# Mutating a minibinder against zinc D-Ala-D-Ala carboxypeptidase

The target was zinc D-Ala-D-Ala carboxypeptidase, possibly a single domain of it.

Target sequence: MNTAHFKEKEFACKCCGETKPNSELMAVLQLVRLHFNKPVVITSSYRCQKHNKAVGGASKSKHLEGIAADIQVKDIEPMEVYHLLDSIFPNHYGIGSYKTFTHIDVRPTKARW

Starting binder sequence: QKEDYEELIKLALEMLKNGEDEESLKRFFRALKTLDLKEFMEEFRKENPDNPRKQELFEIFMKVMKEQ

Predicted complex (target, then binder):
Amino acid sequence: MNTAHFKEKEFACKCCGETKPNSELMAVLQLVRLHFNKPVVITSSYRCQKHNKAVGGASKSKHLEGIAADIQVKDIEPMEVYHLLDSIFPNHYGIGSYKTFTHIDVRPTKARW
Amino acid sequence: QKEDYEELIKLALEMLKNGEDEESLKRFFRALKTLDLKEFMEEFRKENPDNPRKQELFEIFMKVMKEQ
């Protein structure tokens, strides 16, 4: 499903162009867009096995399942995006903060880094 | 802004269509409640109640709004 702010192609594997659209993940990103009222850029989402190996991704990476996205919010620090996600989903999801982006995945458990 | 709320409702309806459970939808509605987004309530009121999927979604939303 495409929305005004998120097209399925933005979640595609950069190596092969394959997508695994996930409405829960898109809804999470729409909440981020709503809160900051700023463009949300998806720098990495679905990764096929070949691409995940090529970029050094873990063998059980949530990017392989199509439920993860690495995002940047225009003019917002990755840690601030992390804190928003952690505050609105305190008991769920994988959320990580990196120097230049924030990782979010819609796993049914809680993980933070 | 208004479009952003419409898009969130469309995504929540897609979650229902895809068989996502009620607890997953409550999670998003609790997030919205934490953000205090009155405009989201107004968007729910726009469409008539003859849409059974939207009615189902609205009932889940109201359960969250009745929580402490």
């Amino acid at each position: 499903m495409n929305t005004a702010h998120f097209k399925e192609k933005e979640f595609a594997c950069k190596c092969c162009g394959e997508t695994k659209p996930n409405s829960e993940l898109m809804a999470v990103l729409q909440l981020v867009r709503l809160h900051f009222n700023k463009p949300v850029v998806i720098t990495s989402s679905y990764r096929c096995q070949k691409h995940n190996k090529a970029v050094g991704g873990a063998s059980k990476s949530k990017h392989l399942e199509g439920i993860a996205a690495d995002i940047q919010v225009k003019d917002i620090e990755p840690m601030e995006v992390y804190h928003l996600l952690d505050s609105i989903f305190p008991n769920h999801y994988g959320i990580g903060s990196y120097k230049t982006f924030t990782h979010i995945d819609v796993r049914p458990t809680k993980a933070r880094w | 802004q208004k479009e952003d709320y419409e898009e969130l409702i469309k995504l929540a309806l897609e979650m229902l269509k895809n068989g996502e459970d009620e607890e997953s939808l409550k999670r998003f509605f609790r997030a919205l409640k934490t953000l205090d987004l009155k405009e989201f309530m107004e968007e729910f009121r726009k469409e008539n109640p003859d849409n059974p999927r939207k009615q189902e979604l609205f009932e889940i939303f109201m359960k969250v709004m009745k929580e402490q």

Every structure and binding outcome here was predicted by a model, and none was measured in an experiment.

## Helix 2 and the binder's N-terminal end

The first candidate carried A31W, in the binder's helix 2, where alanine rested against target I88 and F89. It was inferior by the score, and the starting design remained the baseline. The model could not place this binder with confidence, perhaps because tryptophan needs far more room than alanine occupied.

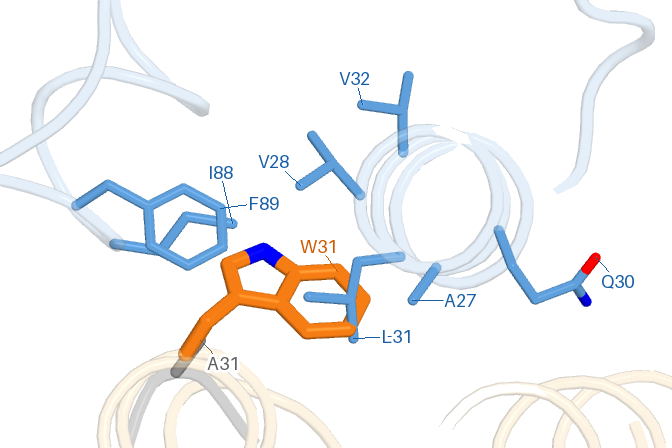
A31W laid onto the baseline's pose near target L31, I88 and F89, with the old side chain gray, the new one orange and target residues blue. Each close-up shows one of several predicted models, with close polar atoms joined by dashes; some don't hold up in repeat predictions, and the text doesn't count them.

The next candidate combined D4L and F28H. In helix 1, D4 formed a salt bridge with target R33, hydrogen-bonded to H5 and Q30, and touched L34. In helix 2, F28 lay against target E24, A27, V28, L31 and F89. Predicted binding was far weaker, and the pair was dropped. No reliable pose emerged. Leucine cannot replace aspartate's charge, and histidine is less hydrophobic than phenylalanine, so either mutation could have been responsible.

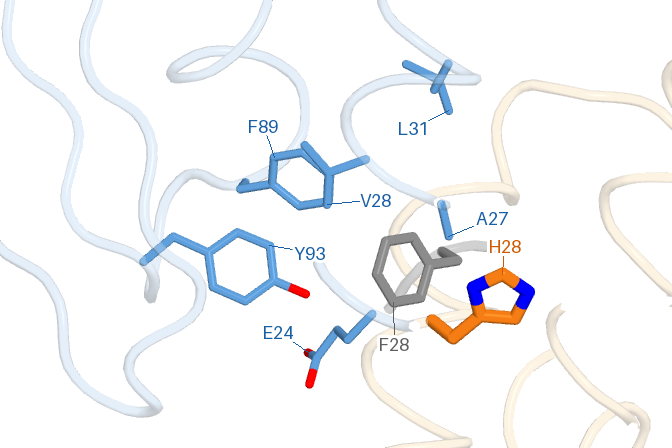
F28H among target E24, A27, V28, L31, F89 and Y93.

E3L replaced a helix 1 glutamate that touched only target A4. By the model, this candidate was much less likely to bind, and it was set aside. Its placement was uncertain, and the modest original contact does not explain so large a loss. Glutamate may have mattered through its charge or by stabilizing the start of the helix.

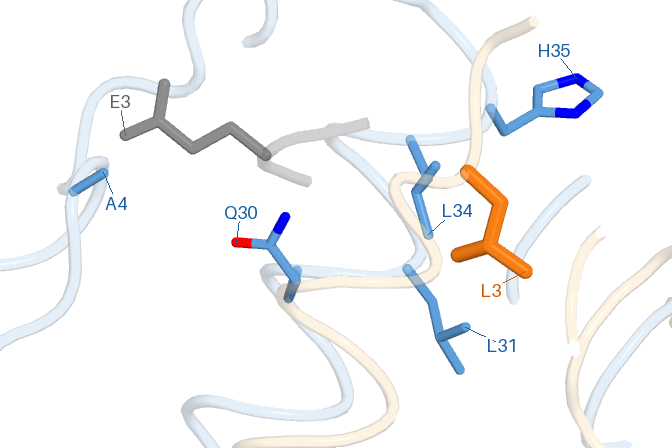
E3L laid onto the baseline's pose, with target A4, Q30 and L34.

E7D shortened an acidic side chain one turn further along helix 1. E7 touched target T3 and A4 and hydrogen-bonded to the backbone of A4. Predicted binding was stronger, making this candidate the baseline. D7 kept the hydrogen bond and the T3 contact while otherwise drawing back from A4. A shorter, less flexible side chain may have made the same bond at a lower cost in freedom of movement.

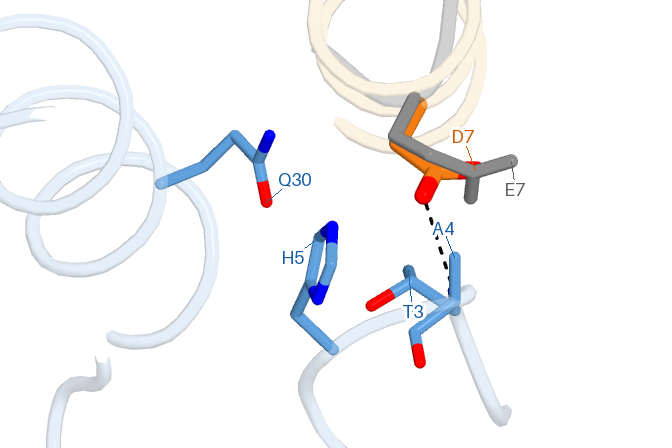
E7D beside target T3, A4, H5 and Q30.

Q1M changed the binder's first residue, which had no consistent contact with the target. The candidate was comparable by the score, so Q1 stayed. The methionine reached target L34 and N37, but contacts made from a presumably mobile chain end seemed to add little.

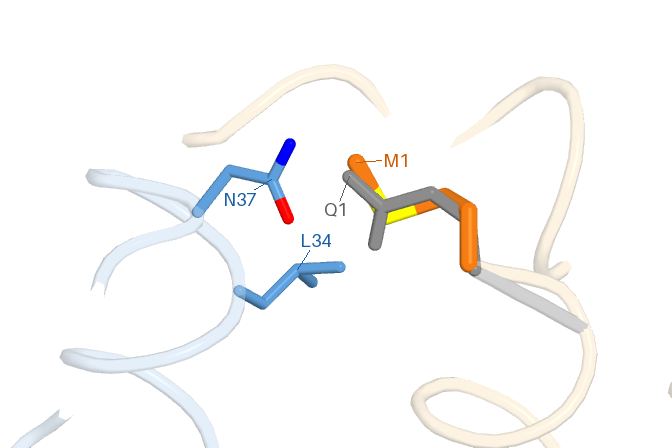
Q1M with target L34 and N37.

E3R and D7Y were tried together in helix 1, where E3 touched target A4, and D7 met T3 and bonded to the A4 backbone. The result was far inferior by the score, and neither was kept. The model found no convincing arrangement for the complex. Reversing the charge at position 3 or crowding position 7 with a ring could each have disrupted it, and both removed an acid.

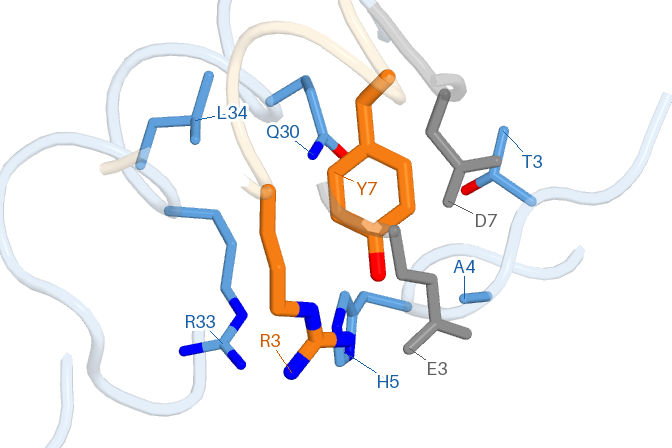
E3R and D7Y laid onto the baseline's pose near target T3, A4, H5 and R33.

## Helices 2 and 3, facing target L31, L34 and F89

L37I altered a helix 3 leucine that only grazed target L34. Predicted binding was essentially unchanged, and the baseline stood. Isoleucine made fuller contact with L34, but exchanging similar hydrophobic residues at this edge apparently mattered little.

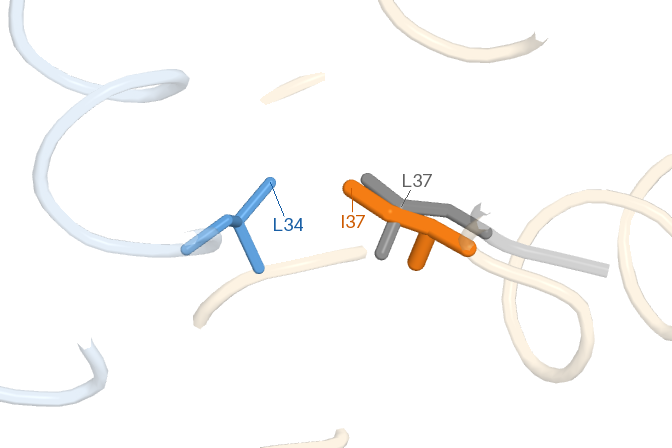
L37I next to target L34.

F28Q put a polar amide into helix 2. In the current baseline, F28 touched target A27 and L31. The model rated this candidate more likely to bind, and it became the baseline, with D7 and Q28. Glutamine kept those contacts, reached target F89 and hydrogen-bonded to Y93. Elsewhere, binder D4 gained a salt bridge with target R33 but lost its bond to H5. Binder A31 met target L31, while binder R27 and L35 left target F89 and I88, respectively. The site probably suited a side chain able to lie along hydrophobic residues and end in a hydrogen bond, though the wider shifts may have contributed.

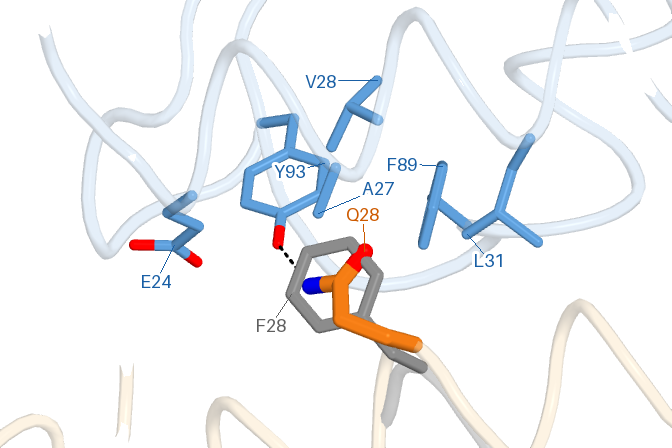
F28Q with target A27, L31, F89 and Y93.

A31V and L32S changed neighbors in helix 2. Binder A31 sat against target L31, I88 and F89, with a backbone hydrogen bond to H35, and binder L32 also touched target L31. Predicted binding became much weaker, and the pair was discarded. V31 kept the hydrophobic contacts without the hydrogen bond, and S32 scarcely reached target L31. Binder Q28 lost target A27 and L31, and binder T34 lost a bond to H35. Valine may have wedged the helix away, or serine may have left a gap; their effects were not separated.

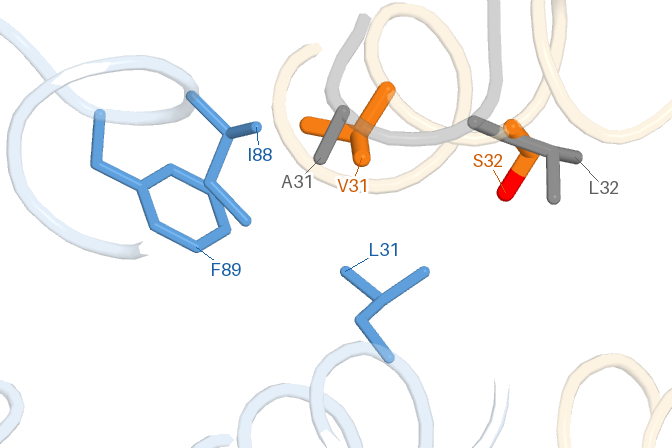
A31V and L32S facing target L31, I88 and F89.

## The two ends of helix 1

E14Q removed the charge from a helix 1 residue touching target M1 and S23. By the model, the candidate was about as likely to bind as the baseline, which was retained. Glutamine made the same contacts, suggesting that the charge was dispensable.

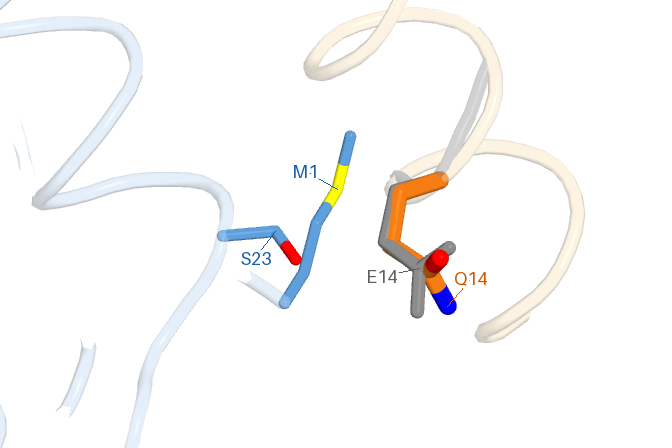
E14Q beside target M1 and S23.

Q1I returned to the binder's first residue, which now brushed target L34 and N37. This candidate proved far inferior by the score and was not adopted. Isoleucine contacted N37 alone, which hardly accounts for the drop. Since methionine had been tolerated on an earlier baseline, isoleucine's branching near the backbone was a more plausible cause than its hydrophobicity.

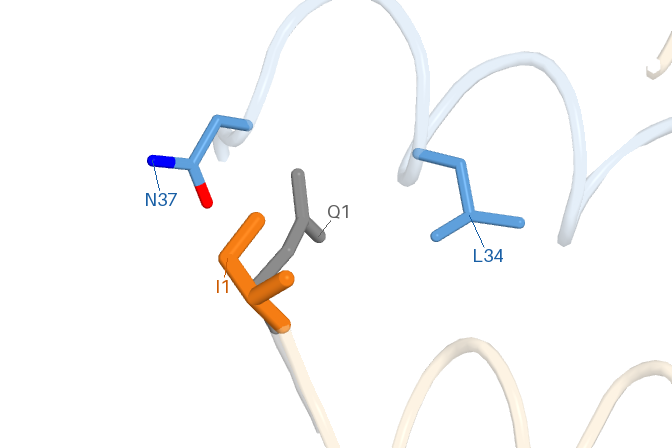
Q1I with target L34 and N37.

D4S and L8Y came together in helix 1. D4 hydrogen-bonded to target Q30, formed a salt bridge with R33 and touched L34, while L8 lay against target A27, Q30, L31 and L34. Predicted binding was weaker, so the baseline held. S4 kept the backbone bond to Q30 and gained a bond to H5, but lost R33. Y8 lost target L34, and in helix 2, Q28 and A31 both left target L31. The missing salt bridge, the bulkier ring or both may have outweighed the contacts gained.

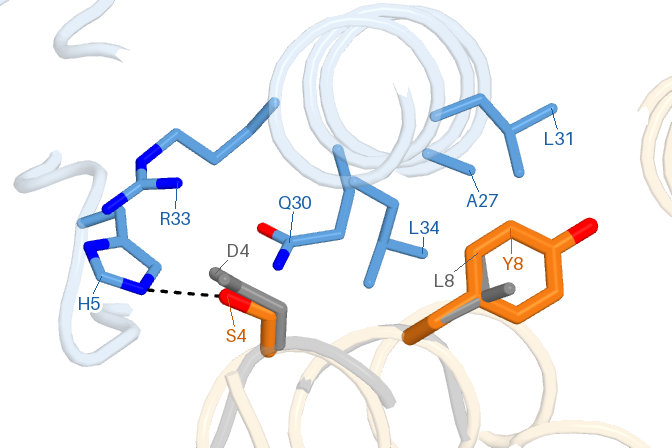
D4S and L8Y with target H5, A27, Q30, L31, R33 and L34.

E20K reversed a charge in the loop after helix 1, where binder E20 sat close to the similarly charged target E24. The score showed no real difference, and E20 remained. Lysine turned the apparent repulsion into a salt bridge with E24. Such pairs often contribute little when exposed to water, which may have been the case here.

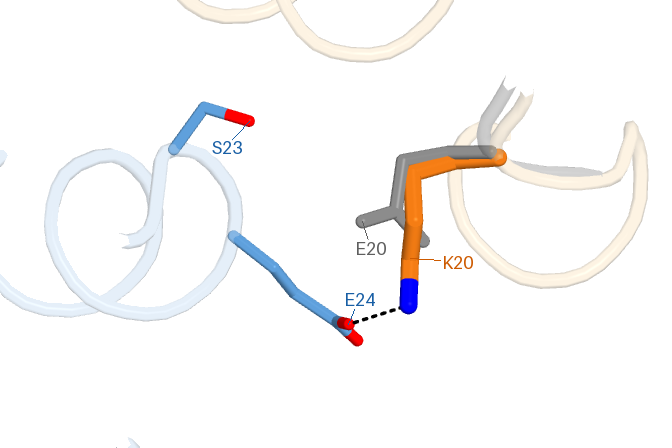
E20K near target S23 and E24.

## Along helix 1 and the loop after helix 2

L11I and L35F changed two hydrophobic residues. L11, in the middle of helix 1, touched target M1, T3, M26, A27 and Q30. L35, in the loop after helix 2, touched target L34 and H35. Superior by the score, this candidate became the baseline, with D7 and Q28 carried forward. I11 kept the same partners, while F35 added target L31. Binder Q1 also met target N37, and D4 regained its bond to H5, although E14 left target S23 and some contact with R33 and Y93 was lost. The larger ring may have covered the hydrophobic patch more fully, or isoleucine may have fitted more snugly. Neither mutation was tested alone.

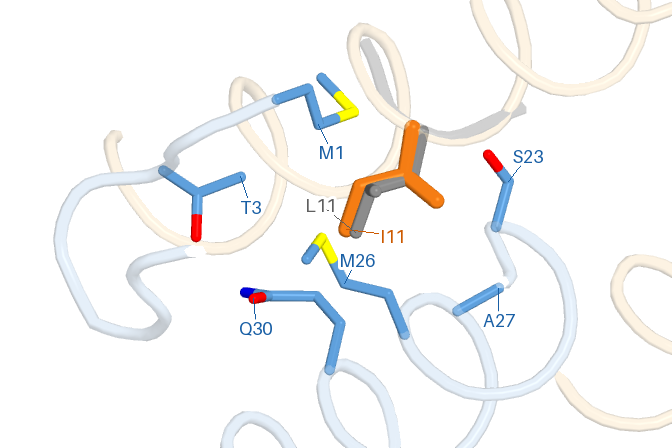
L11I among target M1, T3, M26, A27 and Q30.

N18Q lengthened a residue at the end of helix 1 that hydrogen-bonded to target S23. Predicted binding held about level, and the mutation was not taken forward. Glutamine had no lasting target contact, so that bond was probably of minor importance.

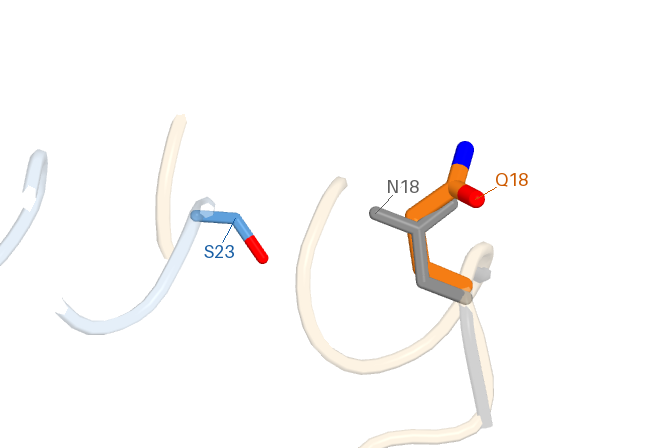
N18Q with target S23.

K10R exchanged basic residues in helix 1, where lysine made only glancing contact with target M1. The model judged the candidate about equally likely to bind, leaving the baseline in place. Arginine lay against M1 and hydrogen-bonded to the backbone of target N2. Tethering a long side chain to a chain end may have cost as much as it gained.

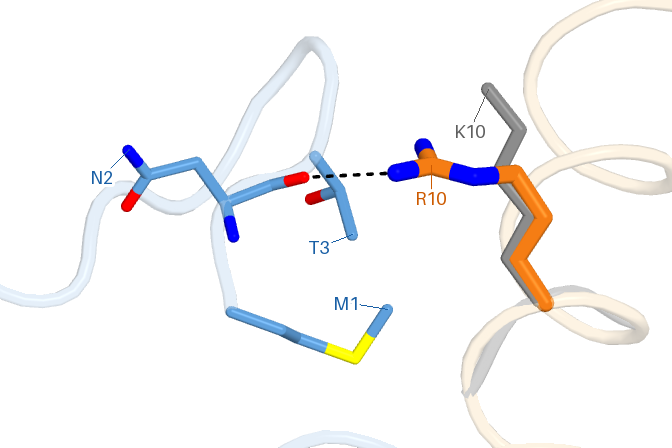
K10R beside target M1, N2 and T3.

L8M and N18D were paired in helix 1. L8 now touched target Q30, L31 and L34, and N18 bonded to target S23. Predicted binding came out weaker, and both were rejected. M8 traded target L34 for A27, while D18 kept the S23 bond. Binder K10 and E14 gained contacts with the target's N-terminus and S23, respectively. Methionine may have fitted less well than leucine, or the added negative charge may have been unwelcome near target E24.

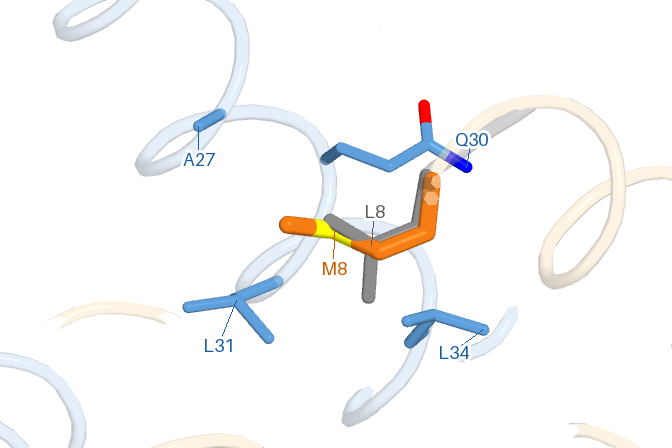
L8M with target A27, Q30, L31 and L34.

## What the target wants from a binder

The best design carried E7D, L11I, F28Q and L35F. Its predicted binding was far stronger than that of the starting design, and its interface was modelled with confidence.

Final binder sequence: QKEDYEDLIKIALEMLKNGEDEESLKRQFRALKTFDLKEFMEEFRKENPDNPRKQELFEIFMKVMKEQ

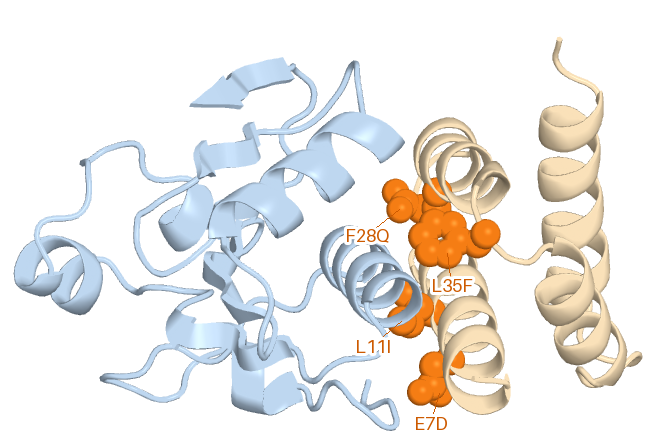
The final complex, with the target pale blue, the binder pale orange and side chains that differ from the start shown as orange spheres.

The predictions favored a hydrophobic center, with binder L8, I11 and F35 covering the target helix from M26 to H35. The evidence for I11 and F35 was joint. Tyrosine and methionine at position 8 each lost target L34, though both came with a second mutation.

They also favored an acidic start to helix 1: E3, D4 facing target H5, Q30 and R33, and the short D7 bonding to the target A4 backbone. On helix 2, they favored glutamine at 28, which joined binder R27 in bonding to target Y93, and a small alanine at 31 against target I88 and F89.

The changes to avoid, by the model, were leucine at binder position 3, isoleucine at 1 and tryptophan at 31. Replacing D4, or combining V31 with S32, also looked unfavorable in paired mutations. Single mutations at binder positions 10, 14, 18, 20 and 37 left predicted binding much the same, even when they added a hydrogen bond or salt bridge.